A tryptophan, with its broad ring and single hydrogen-bond donor, sits among the helices of the site explored here, on an archaeal Pcc1-like subunit of the KEOPS complex. Facing it is a helical minibinder of 93 residues. The structures and binding effects that follow, however plausible, are computed predictions and not measurements.

The target sequence is MPRAIIELPGSEEIYKALNVEAGREIPRTKVNIVSNENLEIIIDADDSHALRAALNSYLRWIELAYDIMEVIENGRIESDSSSTGET

The starting binder sequence is SEAEAEKLIAVFEKLAELLRKMRELVSASFAGSAKILAGDVMESAREDFRIVASREPNPRLVRRLLEAYRELERAAERLVEKAERLEEEARRQ

Backbone model:
Amino acid sequence: MPRAIIELPGSEEIYKALNVEAGREIPRTKVNIVSNENLEIIIDADDSHALRAALNSYLRWIELAYDIMEVIENGRIESDSSSTGET
Amino acid sequence: SEAEAEKLIAVFEKLAELLRKMRELVSASFAGSAKILAGDVMESAREDFRIVASREPNPRLVRRLLEAYRELERAAERLVEKAERLEEEARRQ
């Protein structure tokens, strides 16, 4: 049974988002998500075709999810005036 | 400040673009994930909008910011609507 492992920097938000639907709608695959120091996504599939389809789906989704989180973090506005200066 | 408001406009425009891409990609397998991520985006965007709109004196710039925020809100709503439709269809299987 072919296996792929995706290892990424961990994020509680990404873990919660990905784990809610892990593997439910991808036929002939089993997906397990582990979050320790890193986020690990372990995909087991019946054959290489099923593995490739599942891997592609997860990588495309993950890229968008991390892009979103990066934009949120880099764009965060400080509520006090320490970042804007005051005269 | 003007720089702060322009930065936030760009952030909202980029987030809307990413949510539209996410809507194109989403499947039943990721529908729950999409709803969580859209919620995180809108929670962050709402707070940032509140802060900047309250302290930017230029009304044309505030109007541009509001327009960008509304486009972001529409993108998030469309993503969530598609995700909920996909979940409902999956339950009928």

Every replacement is made in the binder. Each mutant is built on and compared with the baseline, the best design so far, and its replacements are kept only if it becomes the new baseline.

Leu8, in the binder's first helix, touches target Ile77, while Ser33, in the second, hydrogen-bonds to target Trp61 and the Ala17 backbone. What consequence do Leu8 to Phe and Ser33 to Ile have? Predicted binding becomes much weaker. Phe8 adds contact with target Gly75, but Ile33 rests against target Ala17 and Leu18 with neither hydrogen bond. Losing the hydroxyl may be costly, though the paired replacements cannot be separated.

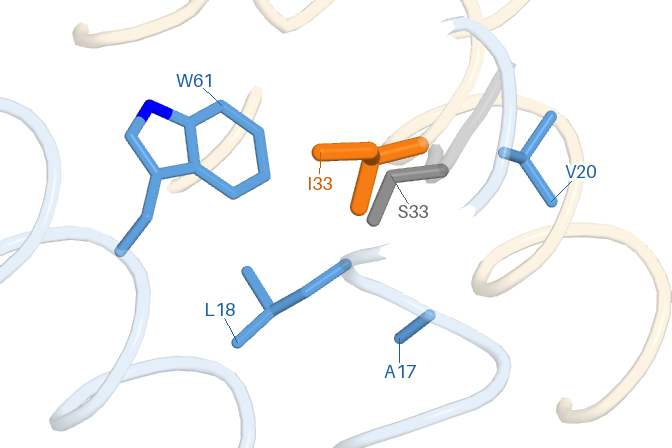
Ser33 to Ile near target Ala17, Leu18 and Trp61, with the old side chain gray, the new one orange and target residues blue. Throughout, dashed lines are the polar contacts of just the one model drawn; the text follows the consensus of the predictions, so the two can differ.

Asp40, also in the second helix, touches target Met69. Could Asp40 to Tyr, with Ser33 to Tyr at the serine beside target Trp61, weaken the interaction? Yes, the prediction is a large loss. Tyr40 reaches target Ile72 as well, and Tyr33 touches target Ala17, Leu18 and Trp61 without the serine's bonds. A hydroxyl at the end of a long ring probably cannot stand in for one near the backbone.

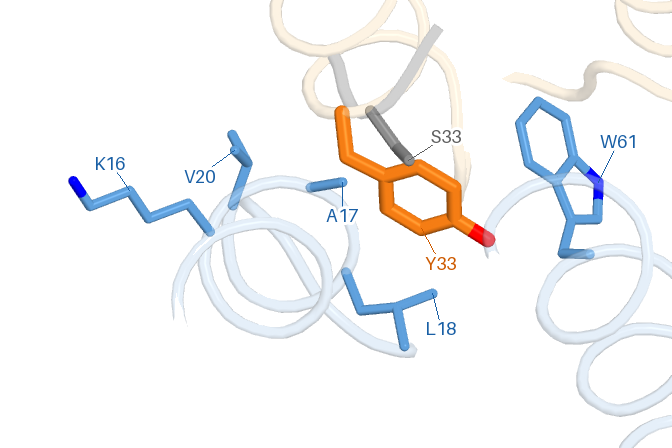
Ser33 to Tyr beside target Ala17, Leu18 and Trp61.

Ile36 lies against target Lys16, Ala17 and Val20, one turn beyond the hydrogen-bonding Ser33. Are Ser33 to Ala and Ile36 to Val likely to strengthen binding? No, they are predicted to weaken it. Val36 no longer reaches target Val20, and Ala33 forms neither hydrogen bond. Alanine is small, so crowding alone seems an incomplete explanation for the trouble at position 33.

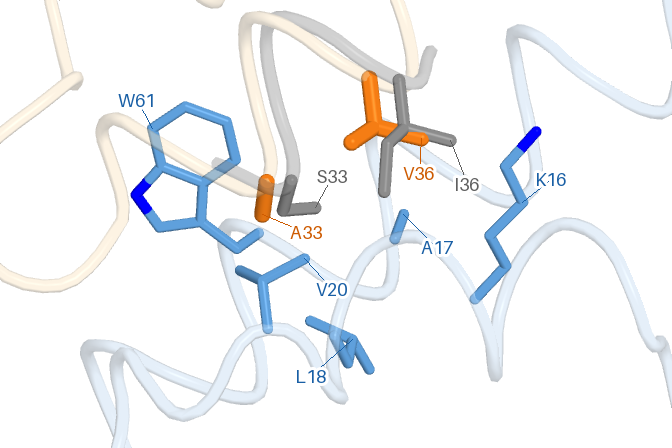
Ser33 to Ala and Ile36 to Val near target Ala17, Val20 and Trp61.

Lys21 touches target Leu64, and Ser44 only grazes target Ile72. Is the mutant with Lys21 to Arg and Ser44 to Asp expected to bind worse than the baseline? No, they are comparable. Arg21 keeps the lysine's contact, while Asp44 meets target Ile72 and forms a salt bridge with target Arg76. Such a bridge may gain little where water competes for both charges.

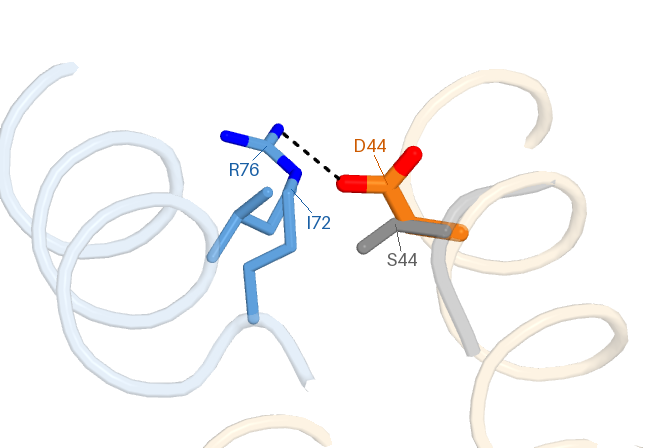
Ser44 to Asp beside target Ile72 and Arg76.

Ala34 sits against target Trp61, and Leu8 against target Ile77. Do Leu8 to Gln and Ala34 to Leu give a worse predicted binder? Yes, they do. Both new side chains keep those partners, but binder Ser33 loses its bond to target Ala17 and binder Leu37 leaves that residue too. The leucine may push the second helix out of place, and glutamine is a poorer match for a hydrophobic neighbor.

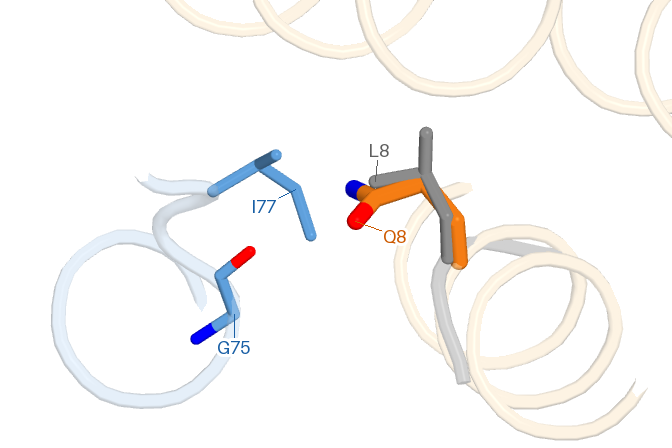
Leu8 to Gln near target Gly75 and Ile77.

Ser29, in the binder's loop, bonds to the backbone of target Glu25 and touches target Ile26. Asp48, in the second helix, bonds to the backbone of target Ile77. After Ser29 to Thr and Asp48 to Asn, does the binder hold on more or less avidly? More avidly, the prediction suggests, and this mutant becomes the baseline. Thr29 bonds to the target's Arg24 backbone and adds contact with its Tyr58. Asn48 bonds to the backbone at both target Gly75 and Ile77, plausibly because an amide can donate hydrogen bonds as well as accept them. Either replacement could be responsible.

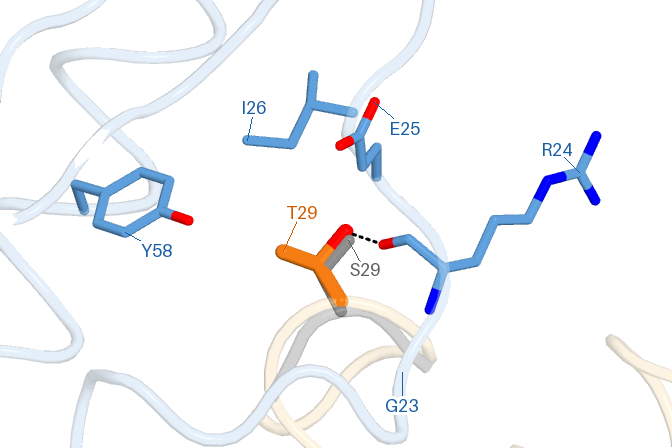
Ser29 to Thr near target Arg24, Glu25, Ile26 and Tyr58.

Leu25, ending the first helix, covers target Arg60, Trp61 and Leu64, and Ala28 makes a backbone hydrogen bond with target Arg24. What follows from Leu25 to Asn and Ala28 to Ser? Predicted binding is essentially unchanged. Asn25 leaves the tryptophan but hydrogen-bonds to target Arg60, while Ser28 hardly meets target Arg24. The new polar bond may offset what is lost.

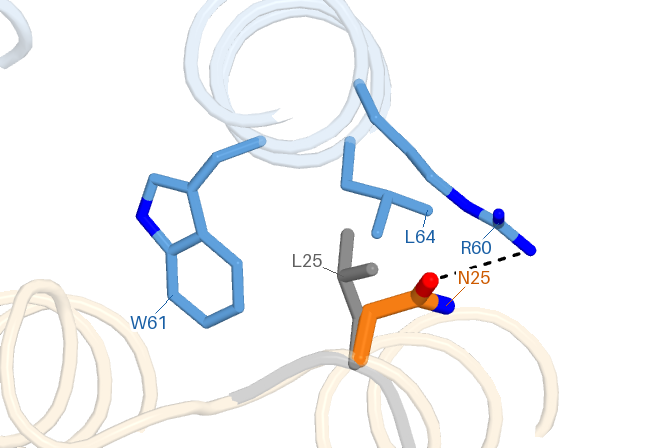
Leu25 to Asn beside target Arg60, Trp61 and Leu64.

Arg55, far along the second helix, bonds to the backbone of target Glu78, while Ala34 adjoins target Trp61. Could Ala34 to Trp and Arg55 to His weaken the interaction? Yes, the modelled loss is large. His55 has no stable partner. Trp34 touches target Trp61 and Leu64, while binder Met22 and Leu25 lose the target tryptophan, suggesting that the bulky ring displaces its neighbors.

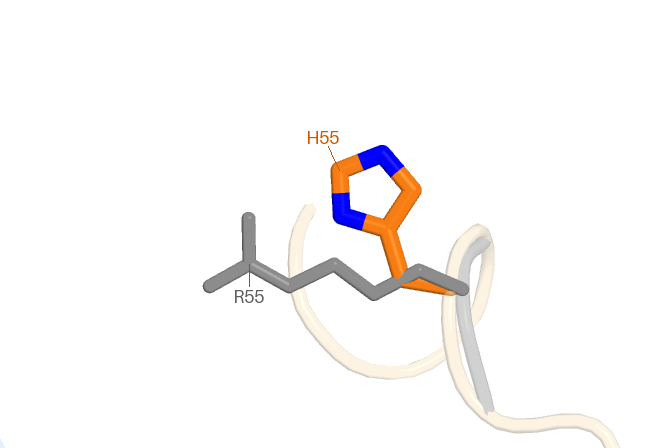
Arg55 to His, with the old binder laid onto the new pose and no target residue close enough to draw.

Leu15, in the first helix, touches target Val71, and Asp40 touches target Met69. Are Leu15 to Ile and Asp40 to Leu likely to strengthen binding? No, they are predicted to be neutral. Ile15 keeps the same partner and Leu40 adds target Glu13, while binder Asn48 loses its bond to target Gly75. Both positions seem to accept these aliphatic side chains without clear benefit.

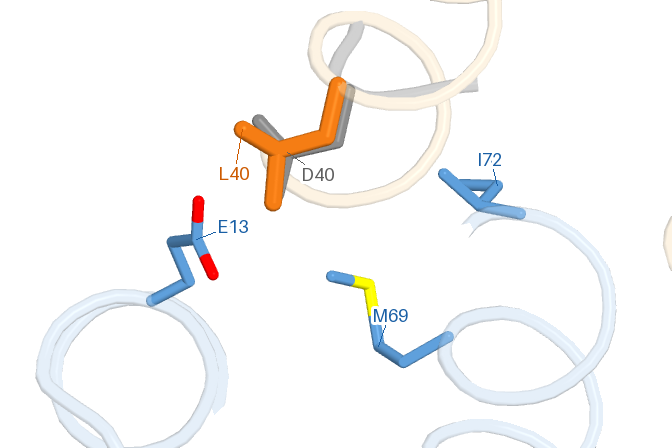
Asp40 to Leu near target Glu13, Met69 and Ile72.

Val26, in the loop, touches target Trp61, and Ile36 now meets target Ala17 and Val20. Is the mutant with Val26 to Pro and Ile36 to Ala predicted to fall behind the baseline? Yes, it is worse. Neither new residue keeps a lasting contact, and binder Ser33 and Ala34 lose interactions with target Trp61. Shortening the isoleucine and stiffening the loop may each loosen the fit.

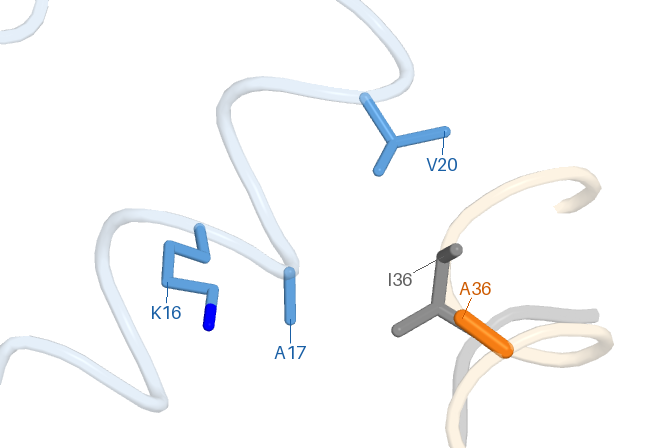
Ile36 to Ala near target Lys16, Ala17 and Val20.

Ile51, in the second helix, rests on target Ile77 and Ser79, and Ala34 on target Trp61. Do Ala34 to Val and Ile51 to Gln make a worse binder? Yes, by prediction. Gln51 finds no steady partner, and although Val34 still touches the target tryptophan, binder Val26 no longer does. Lost hydrophobic contact may contribute, but every enlargement of Ala34 has also accompanied a decline.

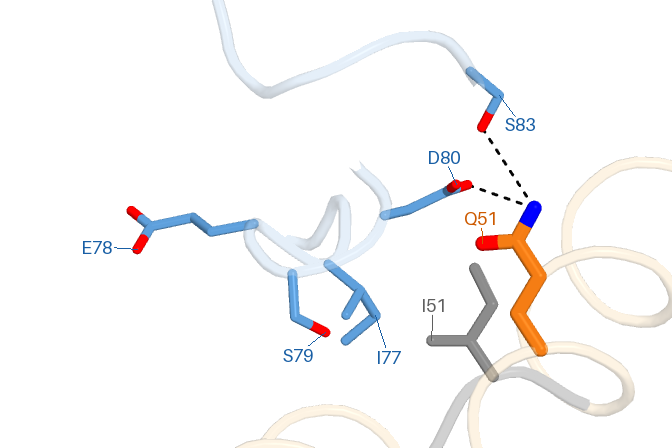
Ile51 to Gln near target Ile77, Glu78 and Ser79.

Thr29 bonds to the target's Arg24 backbone and touches its Ile26 and Tyr58, while Leu25 covers target Arg60, Trp61 and Leu64. After Leu25 to Met and Thr29 to Pro, is binding more or less avid? Apparently neither, as the prediction hardly moves. Met25 keeps all the leucine's partners. Pro29 lies against target Glu25 and Ile26 without hydrogen bonds, so the threonine's bonds appear dispensable here.

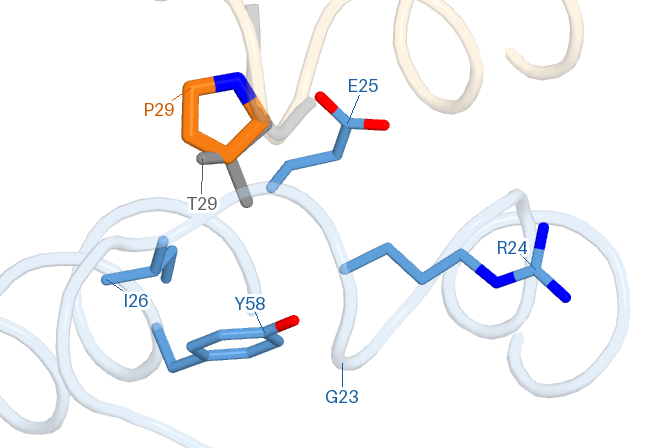
Thr29 to Pro near target Arg24, Glu25, Ile26 and Tyr58.

Gly32, early in the second helix, brushes target Val20 and Ala22, and Asp40 touches target Met69. What consequence do Gly32 to Ala and Asp40 to Tyr have? Predicted binding becomes stronger, and both pass into the new baseline. Ala32 settles against target Val20 and may steady its own helix. Tyr40 touches target Glu13 and Met69 and bonds to the Glu13 backbone. The credit cannot be divided, but the earlier loss with this same tyrosine now points more toward its companion, Ser33 to Tyr.

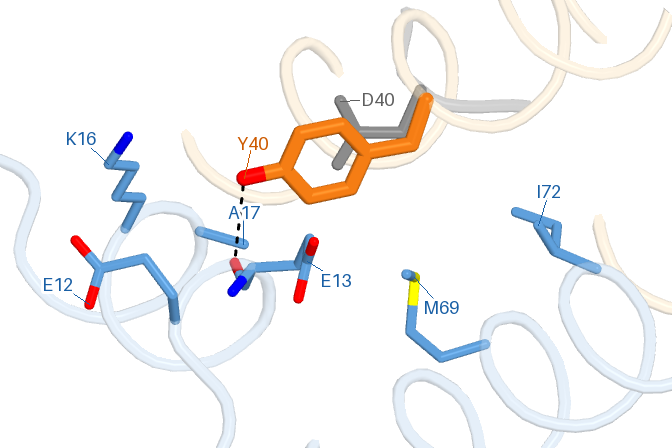
Asp40 to Tyr among target Glu13, Lys16, Ala17 and Met69.

Phe30, in the loop, nestles against target Ser57, Tyr58 and Trp61, close to Ser33 and its bonds to target Ala17 and Trp61. Could Phe30 to Leu and Ser33 to Ile weaken the interaction? Yes, the predicted weakening is severe. Leu30 loses target Ser57. The binder's Ile33 lacks the hydrogen bonds and now meets the target's Leu8, Ile33 and Leu39 as well as Trp61, suggesting a substantially rearranged interface.

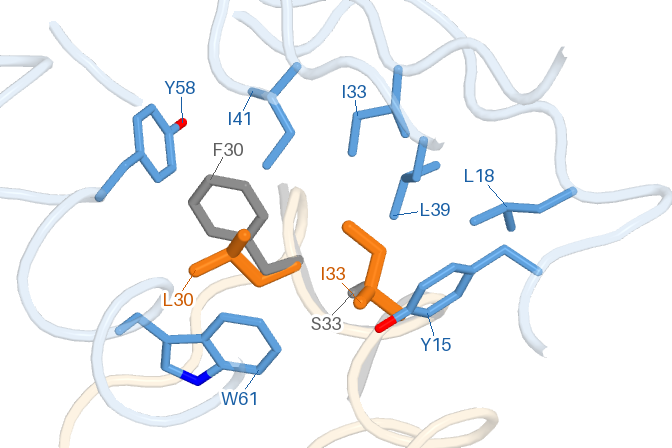
Ser33 to Ile and Phe30 to Leu near target Leu39, Tyr58 and Trp61, with the old binder laid onto the new pose.

Leu37, in the second helix, bridges target Ala17, Trp61 and Ala65, and Phe30 meets the same tryptophan along with target Ser57 and Tyr58. Are Phe30 to Trp and Leu37 to Val likely to strengthen binding? No, it is expected to weaken. Trp30 reaches target Leu18 and Glu21 and bonds to target Ser57, but Val37 trades all its partners for target Ile68 and Met69. Binder Thr29 and Tyr40 lose hydrogen bonds, so the larger ring, the shorter valine or both may disturb the seating.

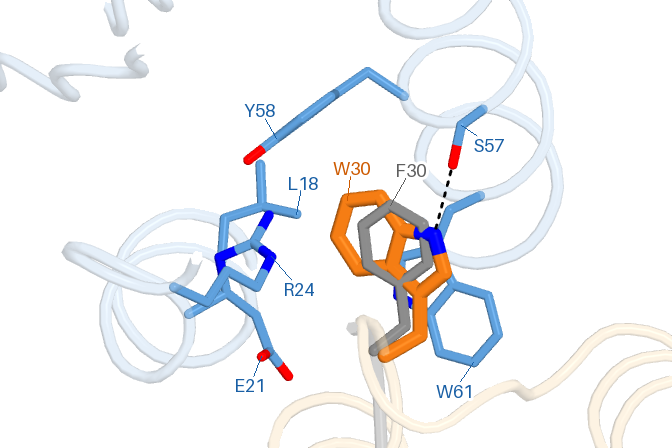
Phe30 to Trp among target Leu18, Glu21, Ser57, Tyr58 and Trp61.

Lys14, in the first helix, touches target Val71, and Arg55 bonds to the target's Glu78 backbone. Is the mutant with Lys14 to Pro and Arg55 to Glu worse than the baseline? No, their predicted binding is comparable. Neither new residue holds a steady contact, and the contacts do not explain why a helix tolerates this proline. The arginine's bond seems expendable, which casts more suspicion on Trp34 in the earlier His55 mutant.

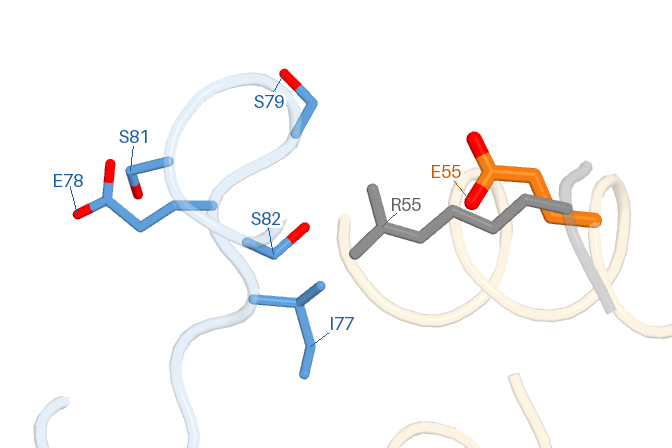
Arg55 to Glu near target Ile77, Glu78 and Ser79.

Ala90, in the third helix, just skims target Gly23 and Arg24, while Leu15 touches target Val71. Do Leu15 to Met and Ala90 to Asp give a worse binder? No, it is predicted to be equivalent. Met15 extends to target Ile72, and Asp90 forms a salt bridge with target Arg24. Again, a charge pair at the margin seems to add little.

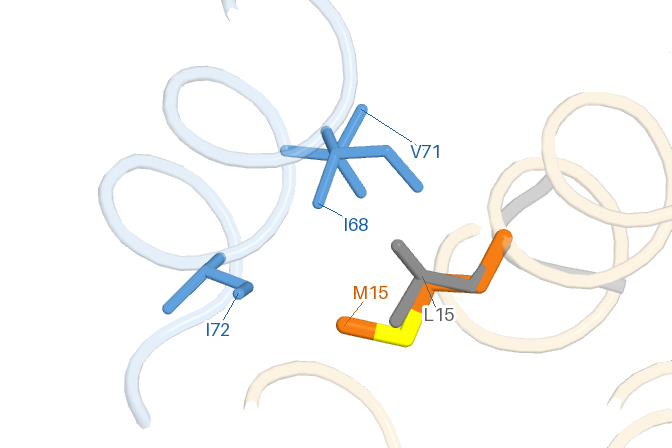
Leu15 to Met beside target Ile68, Val71 and Ile72.

Met22, in the first helix, spans target Trp61, Leu64 and Ile68, and Ala28 now makes a backbone bond with target Gly23. After Met22 to Ile and Ala28 to Gly, does the binder hold more or less avidly? Less avidly, according to the prediction. Ile22 loses the tryptophan and Gly28 loses the backbone bond. Other mutants shed that bond without penalty, so isoleucine's shorter reach or glycine's flexibility is the likelier cause.

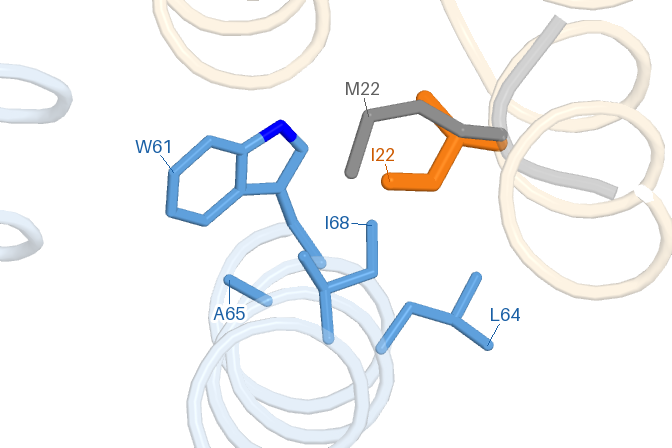
Met22 to Ile near target Trp61, Leu64, Ala65 and Ile68.

Leu15 touches target Val71, and Leu37 lies among target Ala17, Trp61 and Ala65. What consequence do Leu15 to Tyr and Leu37 to Asn have? Predicted binding becomes weaker. Tyr15 adds target Ile72. Asn37 bonds to the target's Ala17 backbone and touches its Ile68, but leaves Trp61 and Ala65. As with valine, the leucine's hydrophobic reach is probably missed, although the bulky tyrosine may contribute.

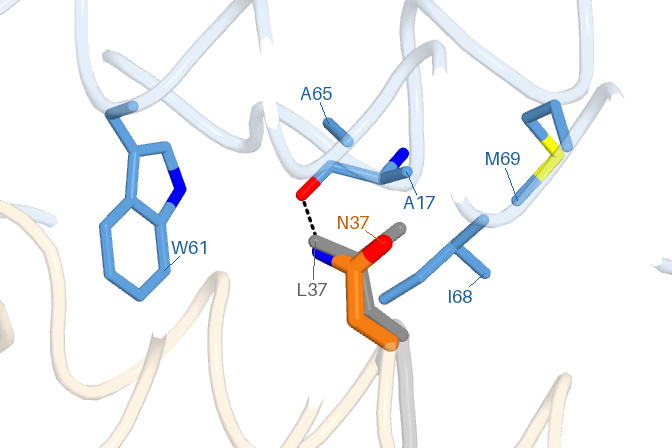
Leu37 to Asn near target Ala17, Trp61, Ala65 and Ile68.

The best design overall carries Ser29 to Thr, Gly32 to Ala, Asp40 to Tyr and Asp48 to Asn. It is predicted to bind far better than the starting binder, with a confidently modelled interface.

Its sequence is SEAEAEKLIAVFEKLAELLRKMRELVSATFAASAKILAGYVMESARENFRIVASREPNPRLVRRLLEAYRELERAAERLVEKAERLEEEARRQ

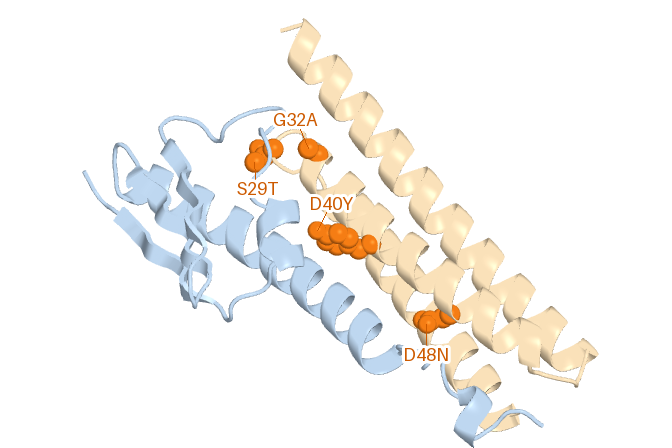
The whole final complex, with the target pale blue, the binder pale orange and side chains that differ from the start as orange spheres.

What does this target want from a binder? Since replacements came in pairs, each preference is an inference, but the predictions favor a close fit around target Trp61. On the binder, that means a small hydrogen-bonding serine at 33, alanine at 34, phenylalanine at 30, and the hydrophobic reach of Met22 and Leu37, supported by Val26. Binder Ile36 suits the neighboring helix at target Ala17, while Leu8 and Ile51 suit the region around target Ile77. The favored additions come as pairs: Thr29 with Asn48, which offer hydrogen bonds to the backbone of target loops, and Ala32 with Tyr40, which extend contact along target Glu13 to Val20.

Binder positions 14, 21, 25, 29 and 55 appear more forgiving, and new salt bridges at the edges bring no predicted gain. The predictions argue against replacing Ser33, enlarging Ala34, shortening Ile36 or Leu37, and accepting extra contacts at the expense of the fit around the target's tryptophan.